# Reading the interface between a minibinder and a MarR regulator

The target is a MarR family transcriptional regulator from Clostridia, possibly a single domain of it. Its binding site combines a helix face bearing both hydrophobic and charged side chains with a neighboring helix end and acidic loop.

Target sequence: MEVQKKECGPGKGEWTGRHIGRELHTLDMMIGRLVNAYQSKVDEKAGINRMQGWIIGYLYRHSDEDVFQKDLEAEFQMARSTASGILQSMEKKQLIIRESIPRDARLKRLVLTPKGMEFQMEIIDNFARIQKALSADIPEKKLEEFYETADMIRENVVKACQEAGEITEPKKVIKKQ

Starting minibinder, 63 residues: SRLARRIKRLYQLAKLAANMKGKTDEEVEYIADFIIDDLGLDEEDREIFRRIFAEAREERRRR

Predicted complex (target, then binder):
Amino acid sequence: MEVQKKECGPGKGEWTGRHIGRELHTLDMMIGRLVNAYQSKVDEKAGINRMQGWIIGYLYRHSDEDVFQKDLEAEFQMARSTASGILQSMEKKQLIIRESIPRDARLKRLVLTPKGMEFQMEIIDNFARIQKALSADIPEKKLEEFYETADMIRENVVKACQEAGEITEPKKVIKKQ
Amino acid sequence: SRLARRIKRLYQLAKLAANMKGKTDEEVEYIADFIIDDLGLDEEDREIFRRIFAEAREERRRR
């Protein structure tokens, strides 16, 4: 009697690959490759590395407040000597300057130059083009439903993390002097 | 002041978006909307941003 060929073991079901976490991870990986392709061209043109690009983005988002080197050390979890070297390189490339603040002339805040902001605008243009490509041929109503669903999933993640003893309160951006 | 810097940021970004070279009117409009959404501007800041953007585009056309 010949042994009947069987399907793969008990781990195979009728529903595979239709899990919220797996779908999001897969999309994140695919989009990440696309973003890297777009950003490589901007980074190469500007002569900047990935970390410098992230610092430019941070300064752009926080341009309405005073940002000091220690804020970058904390945000990107980098040693002081590493941050100093990166910032000196960015100053040499005229992407940033250091400015005294009115309350204490010894304190120097980090500010994007017009050149640094111009590169950030190119980065924004790339992300805007990516957003347009990702939303192509998707009705606006379906996009709104997608965002609403994403918000609901985000809320469920917060609840589940709280139940598992992870972060007990939602994270807030709190600005301190 | 923080309010002054907040307005300065909106002014800088709106003018930069409005004056991006090699872009059609439709492209700069999309970029402006992307910035507004990306920064999560509240209704007041959105209105300020759009006013500055429109004024900057109008100035560009007169040239």

Every gain, loss or lack of change described here is a computational estimate, and the structures too are computed rather than measured. Each step alters the parent, the best design so far, and its substitutions carry forward only if the variant becomes the new parent.

## The target's helix face

Step 1. Lys23, in a binder loop, forms a salt bridge with target Asp125 but lies near the like charge of target Arg129. What does K23W do?

Prediction: Computed binding goes down. Trp23 hydrogen-bonds to Asp125 and rests against both it and Arg129. The salt bridge seems to be worth more than the added packing and relief from repulsion.

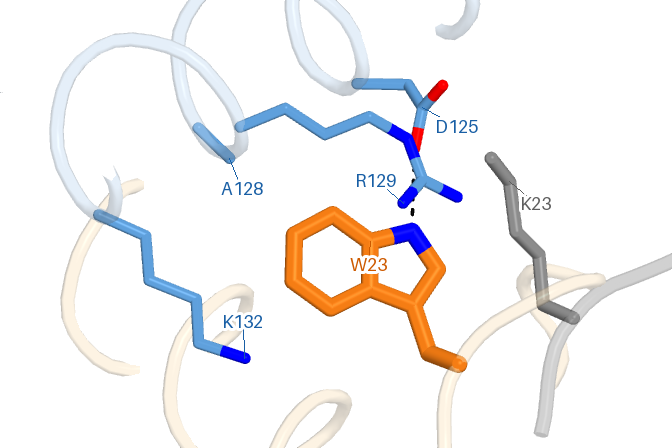
K23W beside target Asp125 and Arg129, with the old side chain gray, the new one orange and target residues blue. Here and below, any dashes link polar atoms that lie close in one sampled model; only those that persist from model to model count as bonds in the text.

Step 2. Ala17, on the binder's first helix, only grazes target Met121. How does A17D fare?

Prediction: Predicted affinity falls sharply. The variant has no reliable bound structure, but a plausible cause is the cost of stripping water from a carboxylate next to a nonpolar methionine.

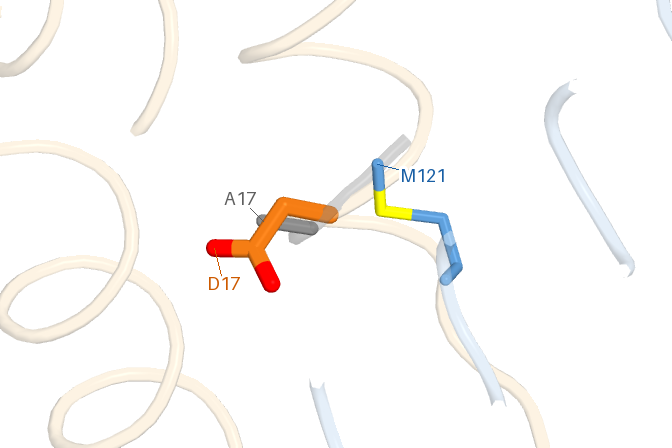
A17D beside target Met121.

Step 3. Binder Leu13 leans on target Tyr60, while Phe34, on the binder's second helix, covers target Ile124, Phe127, Ala128 and Gln131. What follows from L13A/F34H?

Prediction: The pair is predicted to be strongly deleterious. The binder cannot be placed with confidence. Shortening one side chain and making the other more polar probably weakens hydrophobic packing, though their shares cannot be separated.

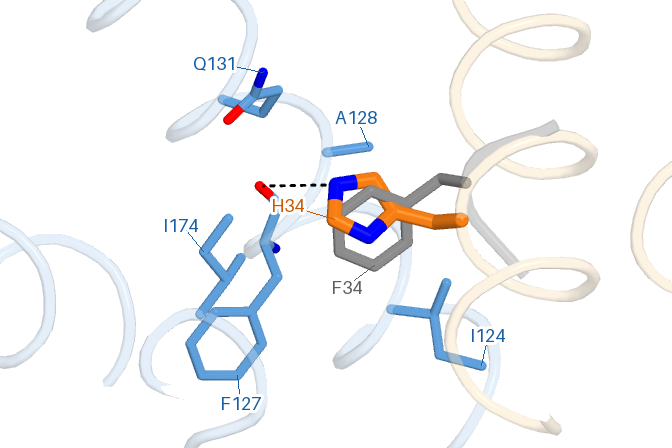
F34H among target Ile124, Phe127, Ala128 and Gln131.

Step 4. Binder Ile35 touches target Ile124, and binder Lys23 pairs with target Asp125. What happens with K23Q/I35E?

Prediction: Predicted affinity is much lower. No trustworthy pose emerges. Glutamine cannot keep the salt bridge and glutamate brings charge to a hydrophobic contact, so either could contribute.

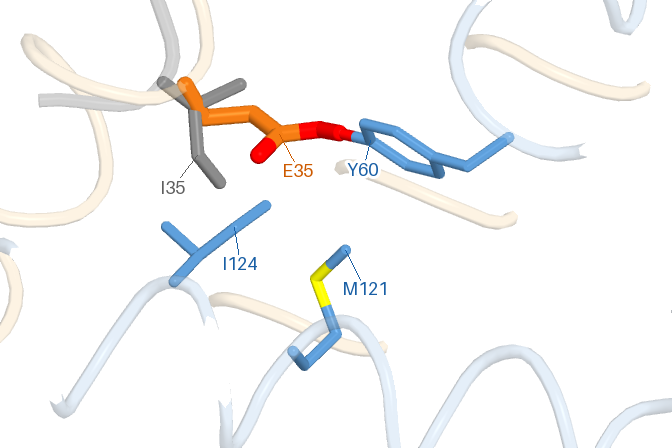
I35E with target Tyr60, Met121 and Ile124.

Step 5. Suppose tyrosine replaces both binder Lys23, the partner of target Asp125, and binder Phe34, on the patch around target Phe127. Where does K23Y/F34Y land?

Prediction: It underperforms the parent in silico. Its bound arrangement is uncertain, and this step alone cannot distinguish the lost charge at 23 from the added hydroxyl at 34.

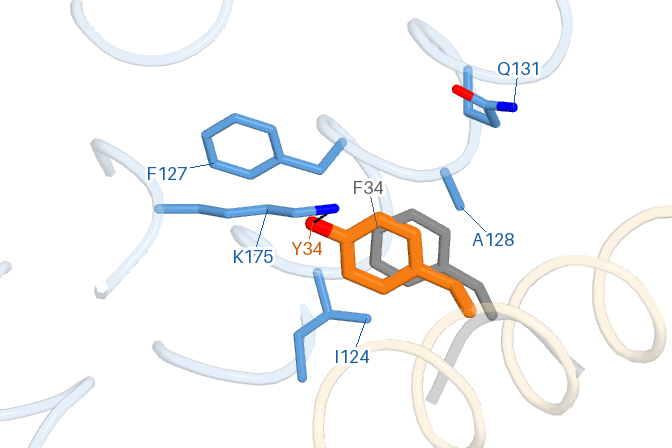
F34Y with target Ile124, Phe127, Ala128 and Gln131.

## Along the binder's first helix

Step 6. Binder Arg2 brushes Asp64 and Glu65 in the target's acidic loop. What is the effect of R2M?

Prediction: Computed binding is essentially unchanged, and the starting design remains the parent. Met2 makes no lasting contact with the target, suggesting that this position is peripheral.

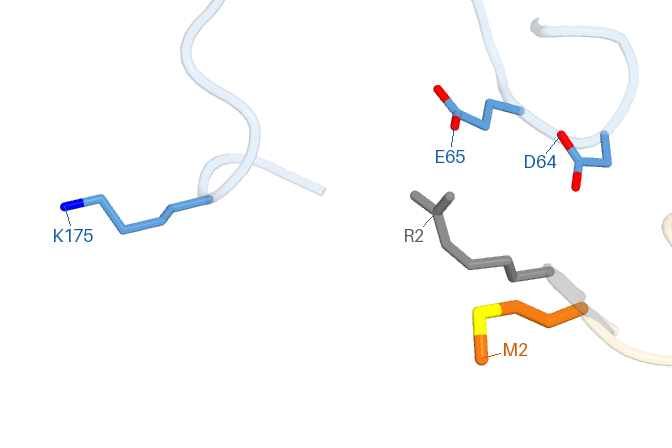
R2M near target Asp64 and Glu65.

Step 7. Binder Arg9 hydrogen-bonds to the backbone of target Arg61, and binder Leu13 sits against target Tyr60. What does R9K/L13I bring?

Prediction: Predicted affinity rises greatly, and this variant becomes the parent. Lys9 keeps the backbone hydrogen bond and adds packing and a salt bridge with target Asp64, while Ile13 stays on Tyr60. Lysine may place its charge better, and the β-branched isoleucine may fit the ring more snugly, but neither can be credited alone.

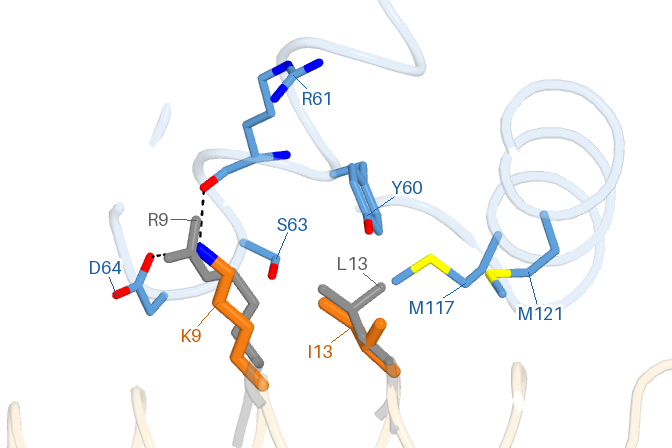
R9K/L13I with target Tyr60, Arg61 and Asp64.

Step 8. Binder Leu16 lies across target Met117 and Met121. How does L16A compare?

Prediction: The substitution is predicted to be beneficial, so the parent now carries R9K/L13I/L16A. Ala16 still reaches both methionines, and its small size may let the helix settle more comfortably. In this design, binder Asp38 also makes a backbone hydrogen bond and a salt bridge with target Arg61.

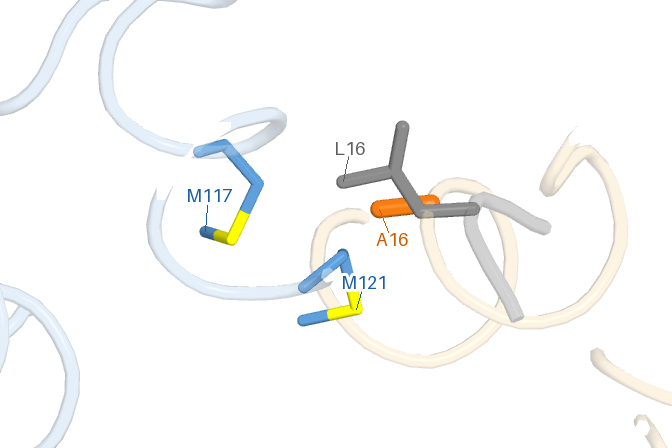
L16A facing target Met117 and Met121.

Step 9. Neither Gln12 nor Lys15 of the binder holds a steady contact with the target. What should we expect from Q12R/K15T?

Prediction: Computed binding goes down steeply. Arg12 touches and hydrogen-bonds to target Ser63. Elsewhere, binder Met20 leaves target Asp125, and the hydrogen bonds from binder Tyr30 to target Lys132 and from binder Asp38 to target Arg61 disappear. The pair may shift the whole binder, gaining a local contact at the expense of distant ones.

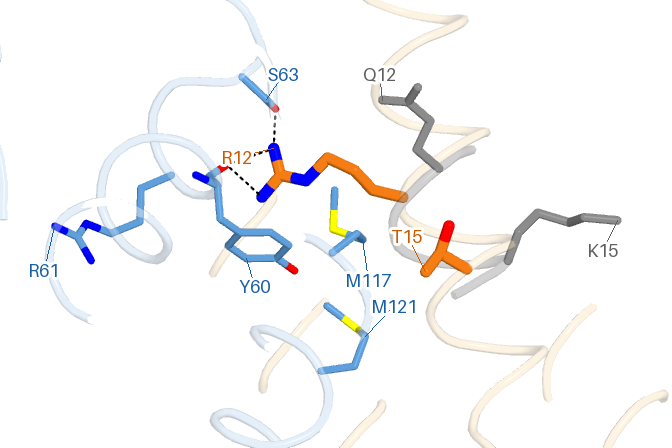
Q12R/K15T with target Tyr60, Arg61 and Ser63.

Step 10. Binder Lys9 links target Arg61 and Asp64, and binder Ile13 meets target Tyr60. What about K9Q/I13L, which restores the original leucine?

Prediction: Predicted affinity is far lower. Gln9 hydrogen-bonds to target Ser63 and still touches Asp64, but lacks the salt bridge and the bond to Arg61. Leu13 contacts target Tyr60 and Met117, and binder Asp38 loses its backbone hydrogen bond. The missing positive charge is a likely factor, although the shape at 13 may matter too.

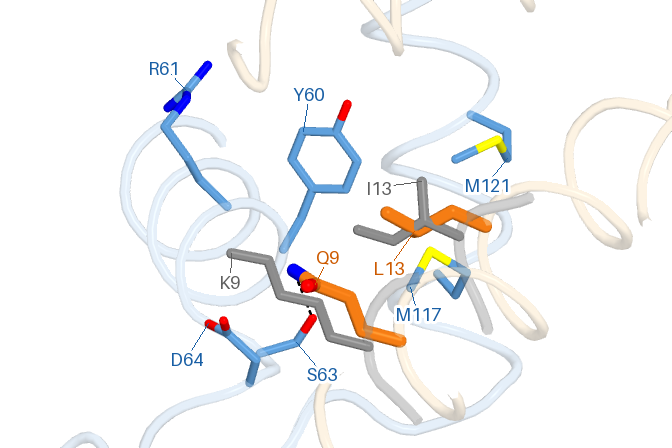
K9Q/I13L with target Tyr60, Ser63, Asp64 and Met117.

Step 11. Met20, in the binder's loop, rests on target Met121 and Asp125. What if it changes along with binder Lys9, the partner of target Arg61 and Asp64, in K9Q/M20R?

Prediction: The variant underperforms by a wide margin in silico. Gln9 now hydrogen-bonds to both target Ser63 and the Arg61 backbone, and Arg20 stays on Met121 while pairing with Asp125. Binder Arg6 picks up a salt bridge to Asp64, and binder Ile31 loses touch with Asp125. The new charge pairs apparently cannot replace what Lys9 and Met20 together provide.

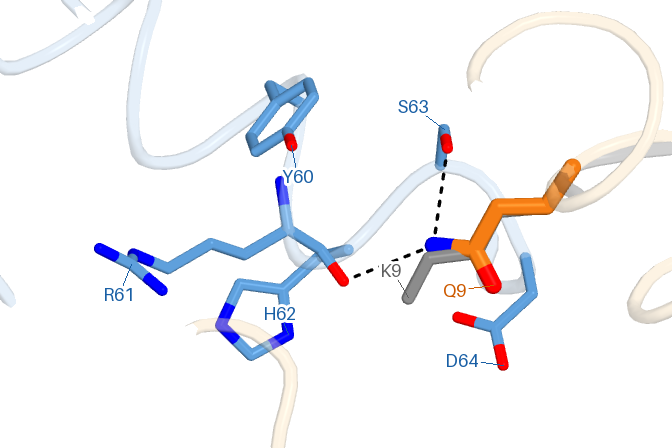
K9Q with target Arg61, Ser63 and Asp64.

## The binder's second helix and its neighbors

Step 12. Binder Tyr30 lies against target Ala128 and Lys132 and hydrogen-bonds to the latter's backbone, while binder Lys15 has no regular target partner. What does K15T/Y30D do?

Prediction: It is predicted to be neutral, and the parent stays. Asp30 forms a salt bridge with Lys132, as does binder Glu26. Binder Met20 moves from target Asp125 to Glu122, which also pairs with binder Lys23. Electrostatics may make up for the lost ring. Tolerance of K15T here also points toward Q12R as the trouble in step 9, without proving it.

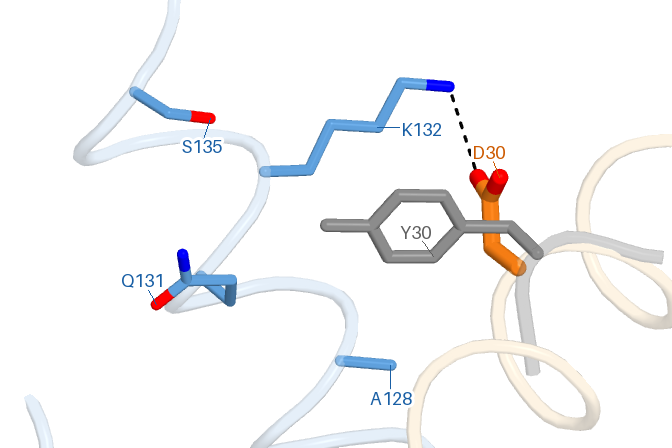
Y30D near target Ala128 and Lys132.

Step 13. Binder Lys9 engages target Arg61 and Asp64, and binder Phe34 spans target Ile124, Phe127, Ala128 and Gln131. How does K9D/F34L turn out?

Prediction: Predicted affinity falls a long way. Asp9 touches only target Ser63, Leu34 no longer reaches Phe127 or Gln131, and binder Tyr30 lets go of target Lys132. A negative charge by the acidic loop and poorer coverage of the helix face are both plausible causes.

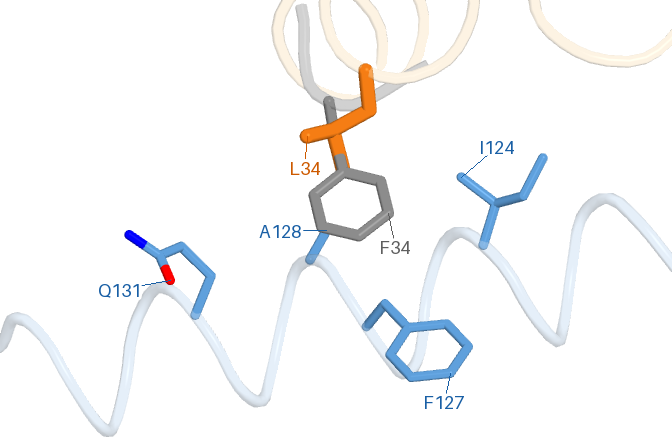
F34L with target Ile124, Phe127, Ala128 and Gln131.

Step 14. Binder Ala16 meets target Met117 and Met121, and binder Ile31 meets target Asp125. What comes of A16F/I31H?

Prediction: Computed binding goes down. Phe16 extends its contacts to target Pro114 and Glu118, and His31 to target Met121 and Ile124, yet binder Asp38 loses its backbone hydrogen bond to target Arg61. The rings may prop the binder out of its preferred position, so touching more residues need not mean fitting better.

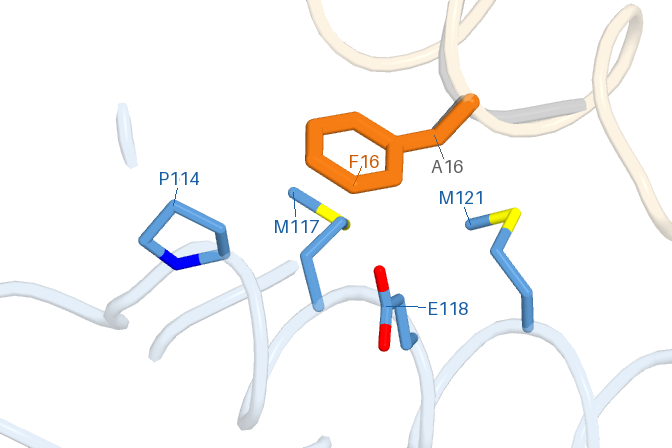
A16F among target Pro114, Met117, Glu118 and Met121.

Step 15. Return to binder Phe34, on the target patch running from Ile124 to Gln131. What does F34Y do by itself?

Prediction: Predicted affinity holds about level, and the parent keeps phenylalanine. Tyr34 contacts the same residues, so there seems to be room for the hydroxyl. That makes K23Y the likelier cause of the decline in step 5, although the parent has changed since then.

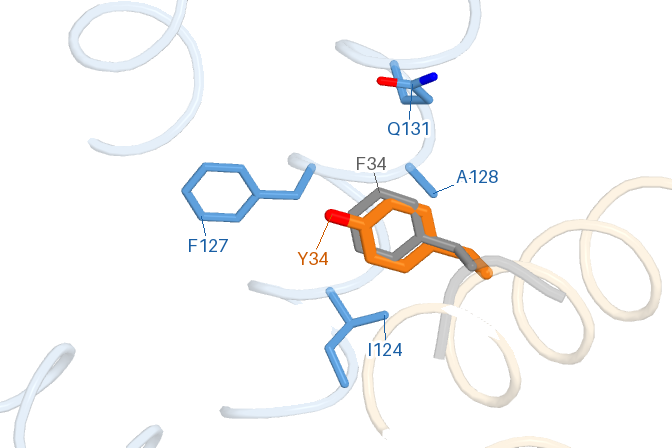
F34Y against target Ile124, Phe127, Ala128 and Gln131.

Step 16. Binder Ile13 and Ile35 press on target Tyr60 and Ile124, respectively. What is the result of I13M/I35V, which keeps both hydrophobic?

Prediction: The pair is predicted to be highly deleterious. Both new residues keep the same partners, so the contacts do not explain the result. Methionine's flexibility or valine's shorter reach might loosen the fit.

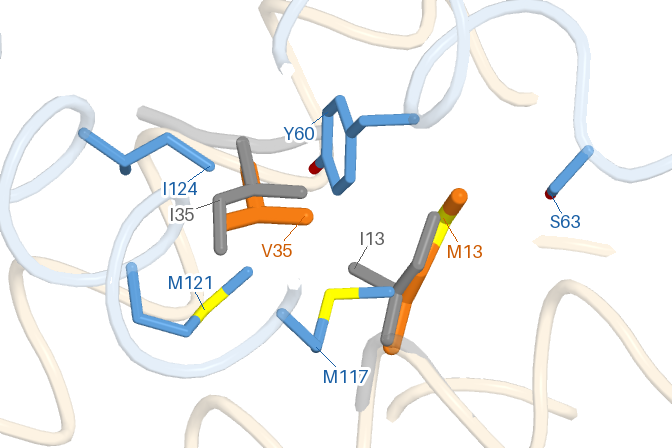
I13M/I35V with target Tyr60 and Ile124.

Step 17. Binder Ile31 sits against target Asp125. What happens when I31V trims it by a carbon?

Prediction: Computed binding stays about the same, and the substitution is not kept. Val31 still touches Asp125, suggesting that the extra carbon adds little.

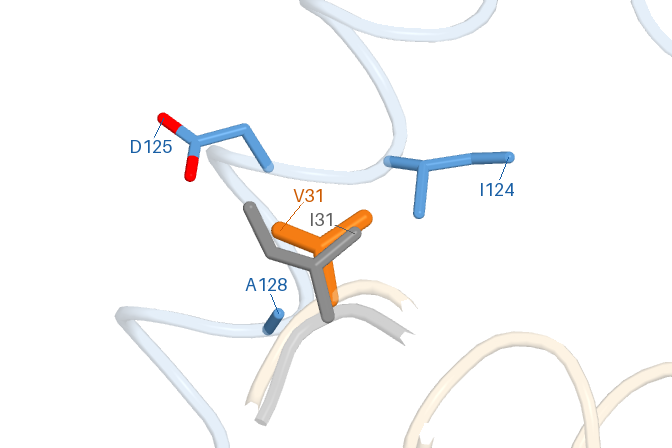
I31V near target Ile124, Asp125 and Ala128.

## The whole interface

The best design is the one from step 8, R9K/L13I/L16A. Its predicted affinity is far higher than that of the starting design, and its interface is modelled with confidence.

Final sequence: SRLARRIKKLYQIAKAAANMKGKTDEEVEYIADFIIDDLGLDEEDREIFRRIFAEAREERRRR

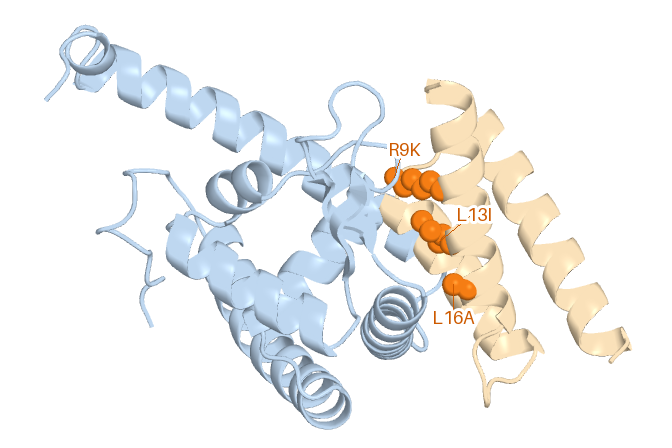
The final complex, with the target pale blue, the binder pale orange and the side chains that differ from the start as orange spheres.

On the binder's first helix, the predictions favor lysine at 9, reaching both target Asp64 and the Arg61 backbone, together with isoleucine at 13 against target Tyr60. Facing the target's methionines, they favor small nonpolar residues: alanine over leucine at 16, and alanine over aspartate at 17. In the binder's loop they favor keeping Lys23 for target Asp125 and, less certainly, Met20.

On the second helix, the predictions support phenylalanine or tyrosine at 34 and isoleucine at 35 over the patch around target Ile124, though much of that evidence comes from paired substitutions. There is more latitude at binder positions 2 and 31, which accept methionine and valine respectively, and at 15 and 30, which accept threonine and aspartate together.

The predictions argue against acidic side chains on the hydrophobic patches, against removing the positive charge at 9 or 23, and against added bulk that gains local contacts while disturbing others, such as the hydrogen bond between binder Asp38 and target Arg61.